Nanobody substitutions against an OmpA-like domain-containing protein

The starting design is a nanobody that sits along a helix of its target, an OmpA-like domain-containing protein from Alphaproteobacteria. All structures and binding outcomes here are computed predictions, not measurements.

Target: MFRRYPLLIALSVGLALATSVGAQQTNADTLKIYFQTGSAGISSDGRGTLDQAARLFRDGNPIVMIVAGGADTVGKPDYNLRLSIWRAQAVADGLVERGIPVDRLQVLGRGTSELAVETDDGIAKRENRVVEISWR

Starting binder: EVQLLESGGGEVQPGGSLRLSCAASGFTFPIYAMSWYRQAPGKQREWVSVIMRSGTTAYAESVKGRFTISRDNAKNTLYLQMSSLRAEDTAVYYCAKFDPWNVDPPDYWGQGTLVTVKP

This is the structural model for those sequences.
Amino acid sequence: MFRRYPLLIALSVGLALATSVGAQQTNADTLKIYFQTGSAGISSDGRGTLDQAARLFRDGNPIVMIVAGGADTVGKPDYNLRLSIWRAQAVADGLVERGIPVDRLQVLGRGTSELAVETDDGIAKRENRVVEISWR
Amino acid sequence: EVQLLESGGGEVQPGGSLRLSCAASGFTFPIYAMSWYRQAPGKQREWVSVIMRSGTTAYAESVKGRFTISRDNAKNTLYLQMSSLRAEDTAVYYCAKFDPWNVDPPDYWGQGTLVTVKP
């Protein structure tokens, strides 16, 4: 599964194979915050995940945390692009409140690019209403 | 009181360029997402572009690659650099401020500035 989006130029998309390999290191260490349909509101579980991300930042002092928002395929593409960015910004604001410097955060929205679970258009899917936090 | 004052509209030939400005006051400009919308005659107002407090931007598909949104937080000013203008870009352009919690709709609008691209 090998996927490409503008911000992560070093990697390729969507399947298996890697190689040309400079595949981005994807790993189980990403943190995920999920959202209700049409919302960028962070739940109590999401706030717990923000606390965990802040602890990781303090302990690991990463160069940058990457906050990438997504949306499921319900709605128009422009709306989903905006919604994904608002979700990512909401998460980034929560990280700043917890002491992460704003200049150590990279915030982006993918709209319906790079779905966590591939679906046809128009399908509500909680797993795709997600912000992923990763770090380097 | 929140004020959003657009300027820079005018007439232009197809393929031309314009730069719109929006002077903002009455709120802490750097911490809010700001957007451009436009309304062509007889049509509904539509989203054009947004810039977040983080500096992250997004564009409607119809303007991507031709328009660039930017902001100057020291001057409390939002910009839209428009290039490769087409007749379908003719519209009143509005500066808009968002509520921090809502994707749509904006909570304040400017009065608008008219951009006319000759046929």

Numbering is sequential along each chain, not by an antibody scheme. Binder Ala33 (CDR1), Met52 (CDR2), Phe98 and Val103 (CDR3) surround target Trp86. Salt bridges join binder Arg53 to target Asp93 and binder Asp104 to target Arg82. The binder's framework also contributes, with Trp47 against target Asp78 and Arg82. Each mutant alters the best design so far and is compared with it.

Our calculations indicate that Ala33→Tyr with Thr56→Met disfavors complex formation. Ala33 lay against target Trp86, while Thr56, in CDR2, touched target Ile85 and hydrogen-bonded to the target's Val107 backbone. The mutant cannot be placed reliably, so crowding by the larger side chains is only a guess.

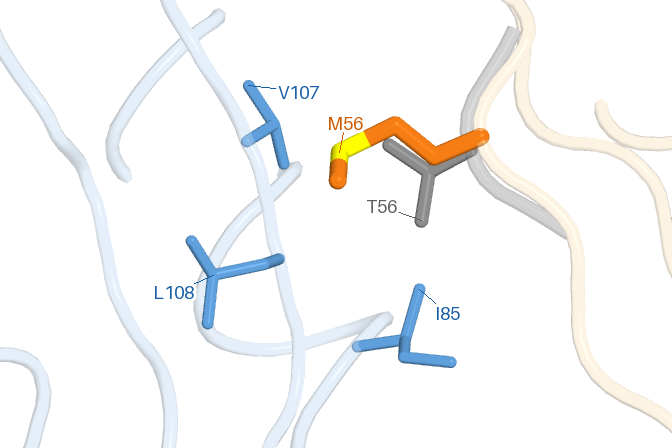
Thr56→Met laid onto the earlier pose near target Ile85, Val107 and Leu108, with the old side chain gray, the new orange and target residues blue. Throughout, dashed lines are the polar contacts of just the one model drawn; the text counts only contacts that most of the models share.

Predicted affinity following Thr56→Leu and Ala58→Tyr, both in CDR2, turns out about the same. The binder docks differently: position 56 moves to target Ala92 and Val102, and position 58 leaves target Leu81 for Gln89 and Val107. The starting design stays.

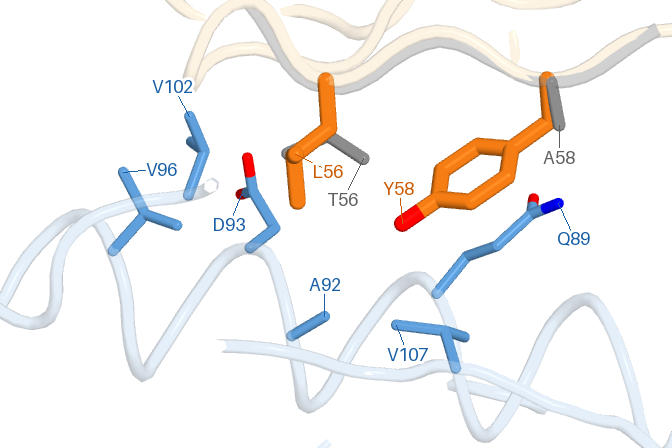
Thr56→Leu and Ala58→Tyr near target Gln89, Ala92, Val102 and Val107, with the old binder laid onto the new pose.

With Ser54→Gly and Thr56→Ala, modelled binding gets much better. Position 54 gives up its hydrogen bonds to target Gln89 and its contact with target Val107. Ala56 rests on target Ile85 and Val107 without threonine's hydrogen bond, and binder Val50 now reaches target Trp86. Smaller residues may let CDR2 settle against this nonpolar surface. Both are carried forward.

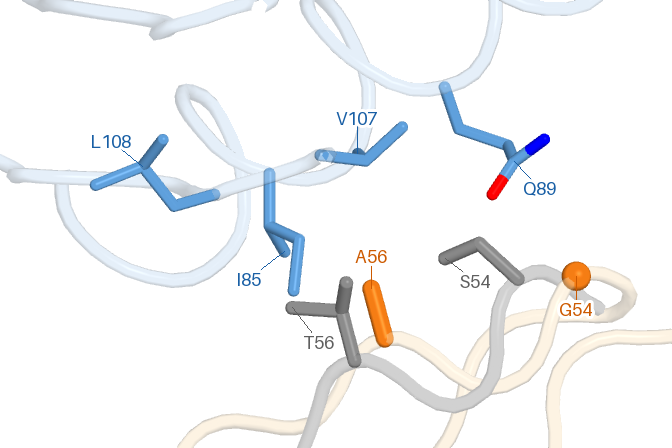
Ser54→Gly and Thr56→Ala near target Ile85, Gln89 and Val107.

Introduced into this new best design, Met52→Leu and Val103→Leu produce a large predicted loss in binding. Met52 spanned target Ile85, Trp86 and Gln89, and Val103 met target Arg82, Leu83 and Trp86. No dependable complex emerges, but since both positions stay hydrophobic, shape may matter.

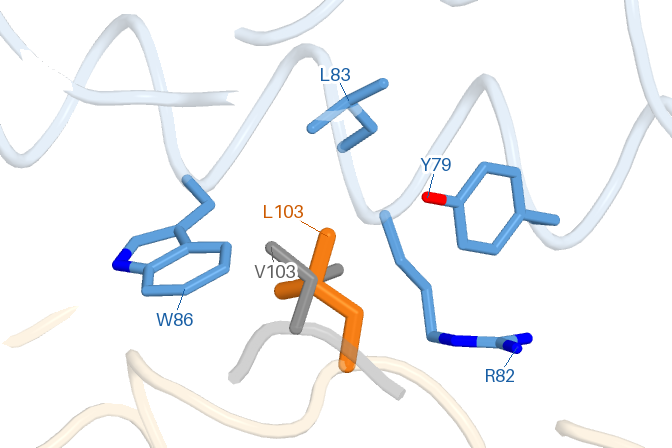
Val103→Leu near target Tyr79, Arg82, Leu83 and Trp86.

Should Trp101→Asn and Asp104→Glu be adopted in CDR3, the target is expected to be held about equally tightly. Neither residue at 101 makes a lasting contact, and glutamate preserves the salt bridge to target Arg82, though binder Val50 and Val103 lose some packing. The pair is not kept.

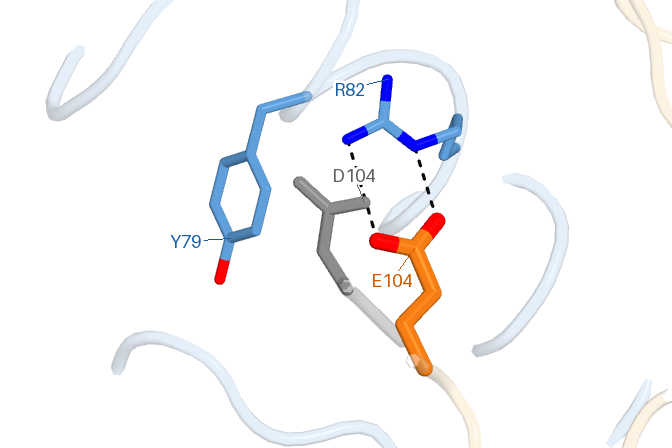
Asp104→Glu beside target Tyr79 and Arg82.

When Arg53→Tyr and Val103→Pro are modelled, the complex is greatly destabilized, and its geometry is uncertain. Tyrosine cannot replace arginine's salt bridge to target Asp93, and proline may distort CDR3 where valine met target Trp86. Either could be responsible.

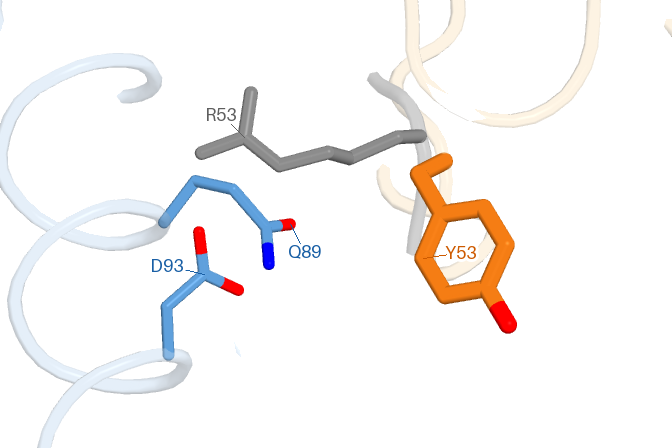
Arg53→Tyr laid onto the earlier pose beside target Gln89 and Asp93.

Calculations indicate that Ala56→Leu with Asp104→Glu strongly disfavors binding. Leu56 retains target Ile85 but loses Val107, while Glu104 still pairs with target Arg82. Because glutamate was tolerated alongside Asn101, bulk at 56 is the likelier cause.

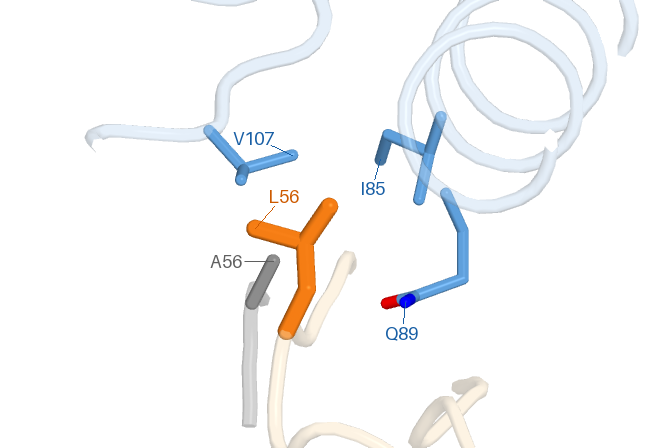
Ala56→Leu near target Ile85, Gln89 and Val107.

Computed affinity after Arg53→Gly and Thr57→Glu turns out far lower. Glycine removes the charge that paired with target Asp93, and position 57, which only grazed target Ile85, becomes acidic. A more negative CDR2 may suit this site poorly, though there is no trustworthy structure to check.

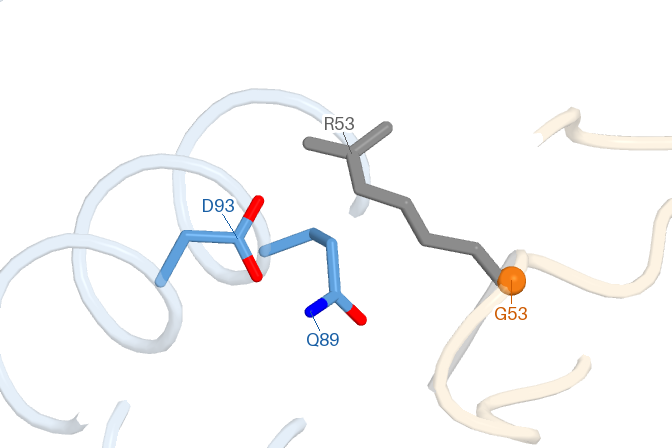
Arg53→Gly laid onto the earlier pose beside target Gln89 and Asp93.

As for Val50→Phe with Gly54→Arg, predicted binding gets much worse, and the binder finds no clear placement. Val50 touched target Trp86 and Gly54 skimmed target Gln89, so these much larger residues may overfill the space around CDR2.

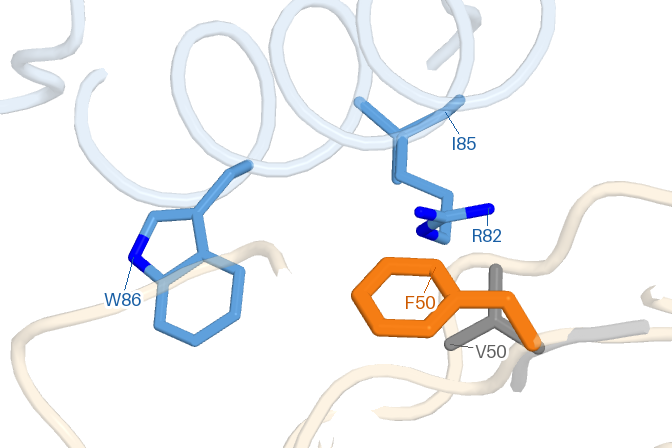
Val50→Phe near target Arg82, Ile85 and Trp86.

Introduced together, Phe98→Tyr and Trp101→Asn produce a predicted gain in binding. The aromatic ring at 98 still lies against target Trp86, and position 101 still has no stable partner, so the contacts do not explain the gain. Both are kept.

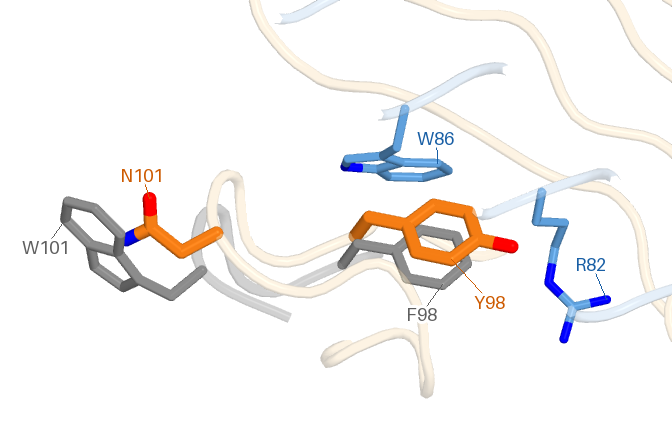
Phe98→Tyr and Trp101→Asn with target Arg82 and Trp86.

Should Arg53→Ser and Val103→Leu be adopted, the target is expected to be held more weakly. The salt bridge to target Asp93 disappears, position 103 loses target Tyr79 and Leu83, and binder Ala33, Val50 and Tyr98 all leave target Trp86. New hydrogen bonds from the binder's backbone to target Arg82 and Gln89 apparently fail to compensate.

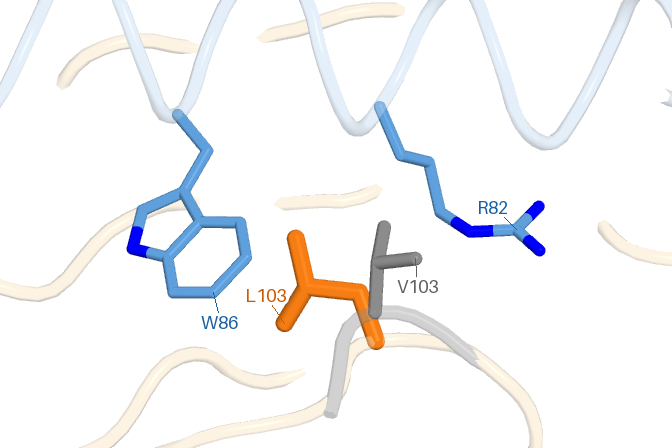
Val103→Leu near target Arg82 and Trp86, with the old binder laid onto the new pose.

When Ala56→Glu and Tyr98→Asn are modelled, the complex is strongly destabilized. Glu56 keeps target Val107 but loses Ile85, and Asn98 still touches target Trp86. A charge probably suits the nonpolar patch badly, and a small amide may cover tryptophan less well than a ring.

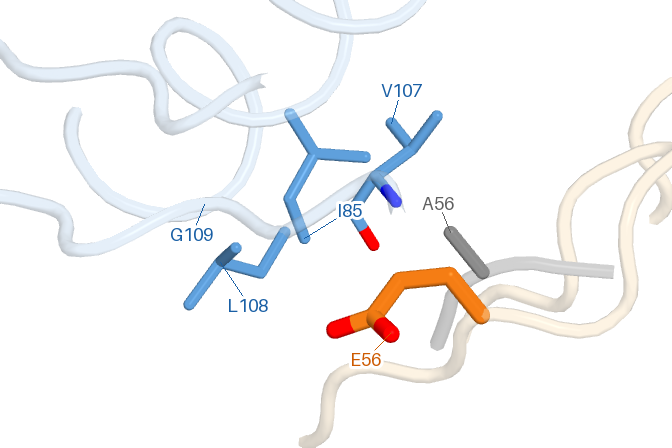
Ala56→Glu near target Ile85, Val107, Leu108 and Gly109.

Our calculations indicate that Met52→Leu with Val103→Leu, now in the design carrying Tyr98 and Asn101, strongly disfavors complex formation. Binder positions 50 and 52 lose target Trp86, and position 103 loses target Tyr79. Branched leucine may lack methionine's reach, although the substitutions' effects cannot be separated.

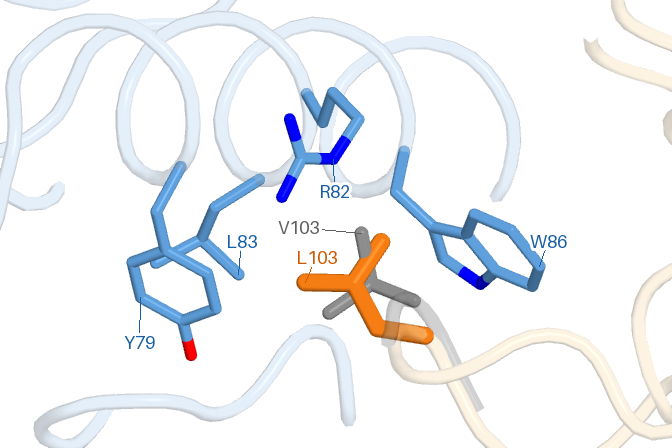
Val103→Leu among target Tyr79, Arg82, Leu83 and Trp86.

Predicted affinity following Asn102→Val and Pro105→Asp turns out higher. Before and after, binder position 102 only brushes target Trp86 and position 105 has no persistent contact. Binder Asp104 adds packing against target Arg82, while binder Val50 loses target Trp86 and binder Val103 loses target Leu83. The benefit may be indirect, through the shape of CDR3. Both are carried forward.

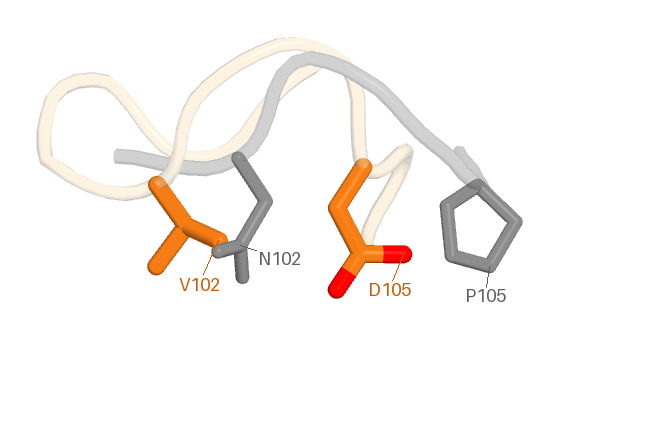
Asn102→Val and Pro105→Asp, with no target residue close enough to draw.

With Ala33→Phe and Arg53→Leu, modelled binding gets far worse. The binder shifts: Phe33 spreads over target Ile85, Trp86 and Gln89, and binder Met52 loses the latter two. Leu53 moves to target Val107, with no salt bridge to target Asp93. The new ring may be displacing methionine.

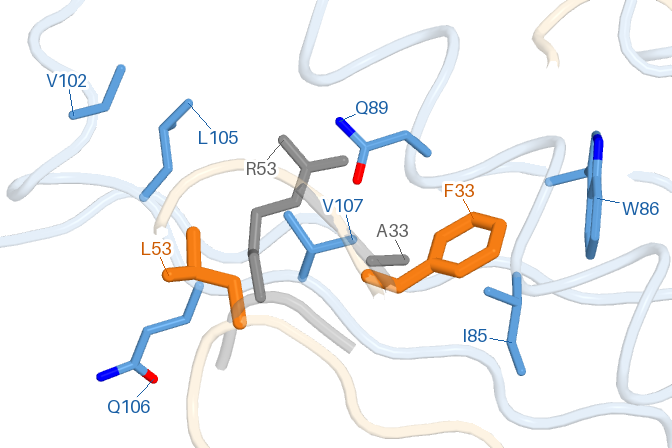
Ala33→Phe and Arg53→Leu near target Ile85, Trp86, Gln89 and Val107, with the old binder laid onto the new pose.

Introduced into the best design so far, Val50→Phe and Asp99→Tyr produce a predicted loss in binding. Valine hardly reached target Ile85, whereas Phe50 contacts target Arg82, Ile85 and Trp86. Position 99, in CDR3, stays peripheral. However, binder Asp104 loses its salt bridge and binder Ala56 loses target Ile85, which may outweigh the added packing and a new hydrogen bond from binder Tyr98 to target Arg82.

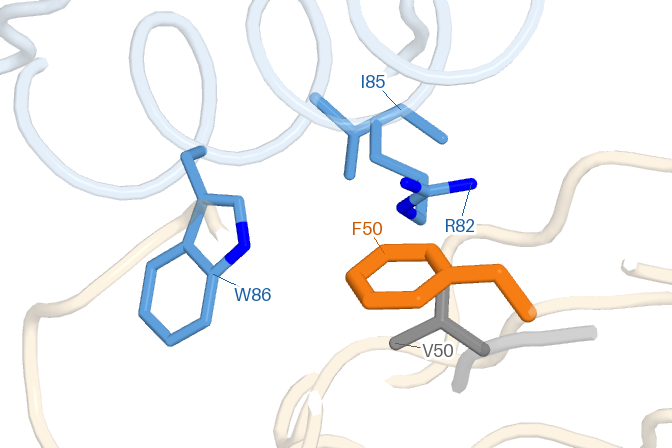
Val50→Phe beside target Arg82, Ile85 and Trp86.

Should Ala56→Tyr and Asp104→Glu be adopted, the target is expected to be held far more weakly. Tyr56 adds target Gln89 to alanine's contacts, but Glu104 rests on target Tyr79 with no salt bridge to Arg82. Glutamate formed that bridge in earlier mutants, so the bulky ring may disturb the binder's seating.

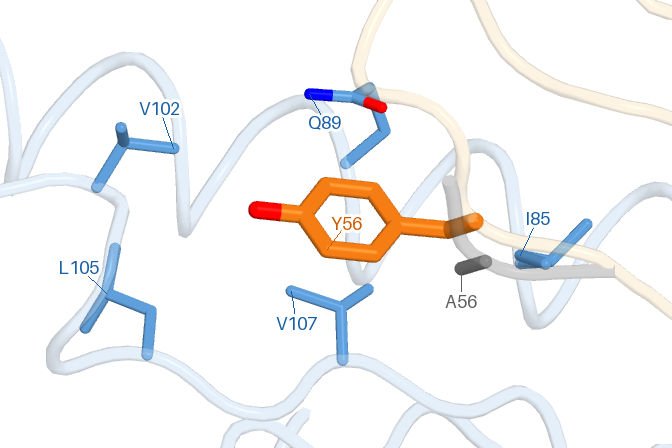
Ala56→Tyr near target Ile85, Gln89 and Val107.

The best design overall carries Ser54→Gly, Thr56→Ala, Phe98→Tyr, Trp101→Asn, Asn102→Val and Pro105→Asp. It is predicted to bind far better than the start, with a confidently modelled interface.

Final binder: EVQLLESGGGEVQPGGSLRLSCAASGFTFPIYAMSWYRQAPGKQREWVSVIMRGGATAYAESVKGRFTISRDNAKNTLYLQMSSLRAEDTAVYYCAKYDPNVVDDPDYWGQGTLVTVKP

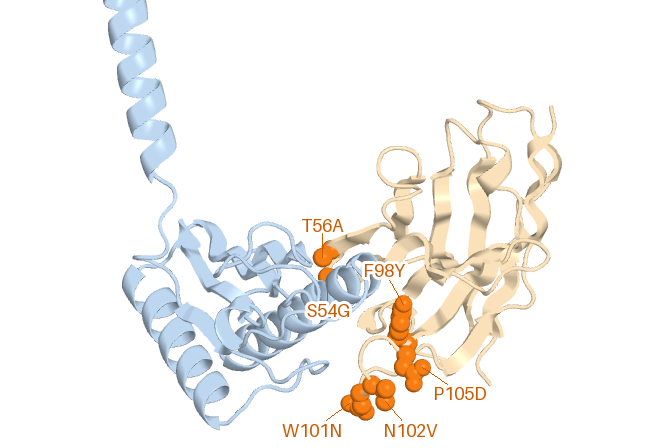
The whole final complex, with the target pale blue, the binder pale orange and side chains that differ from the start as orange spheres.

The predictions favor a binder that surrounds target Trp86 with a small Ala33, a flexible Met52, an aromatic residue at 98 and a compact Val103. On either side they favor charge pairs, binder Arg53 with target Asp93 and an acidic residue at binder 104 with target Arg82. Binder Trp47, Ala58 and Glu61 support the end of the helix around target Asp78 and Leu81.

In this pose, CDR2 fares best with Gly54 and Ala56 together, the alanine lying against target Ile85 and Val107. Mutants that enlarge binder positions 33 or 50, replace Ala56 with something bulky or charged, remove Arg53, or put leucine at both 52 and 103 are all predicted to bind worse. Since every substitution came with a partner, these preferences are inferences, but they point to preserving the close fit and the salt bridges rather than adding bulk.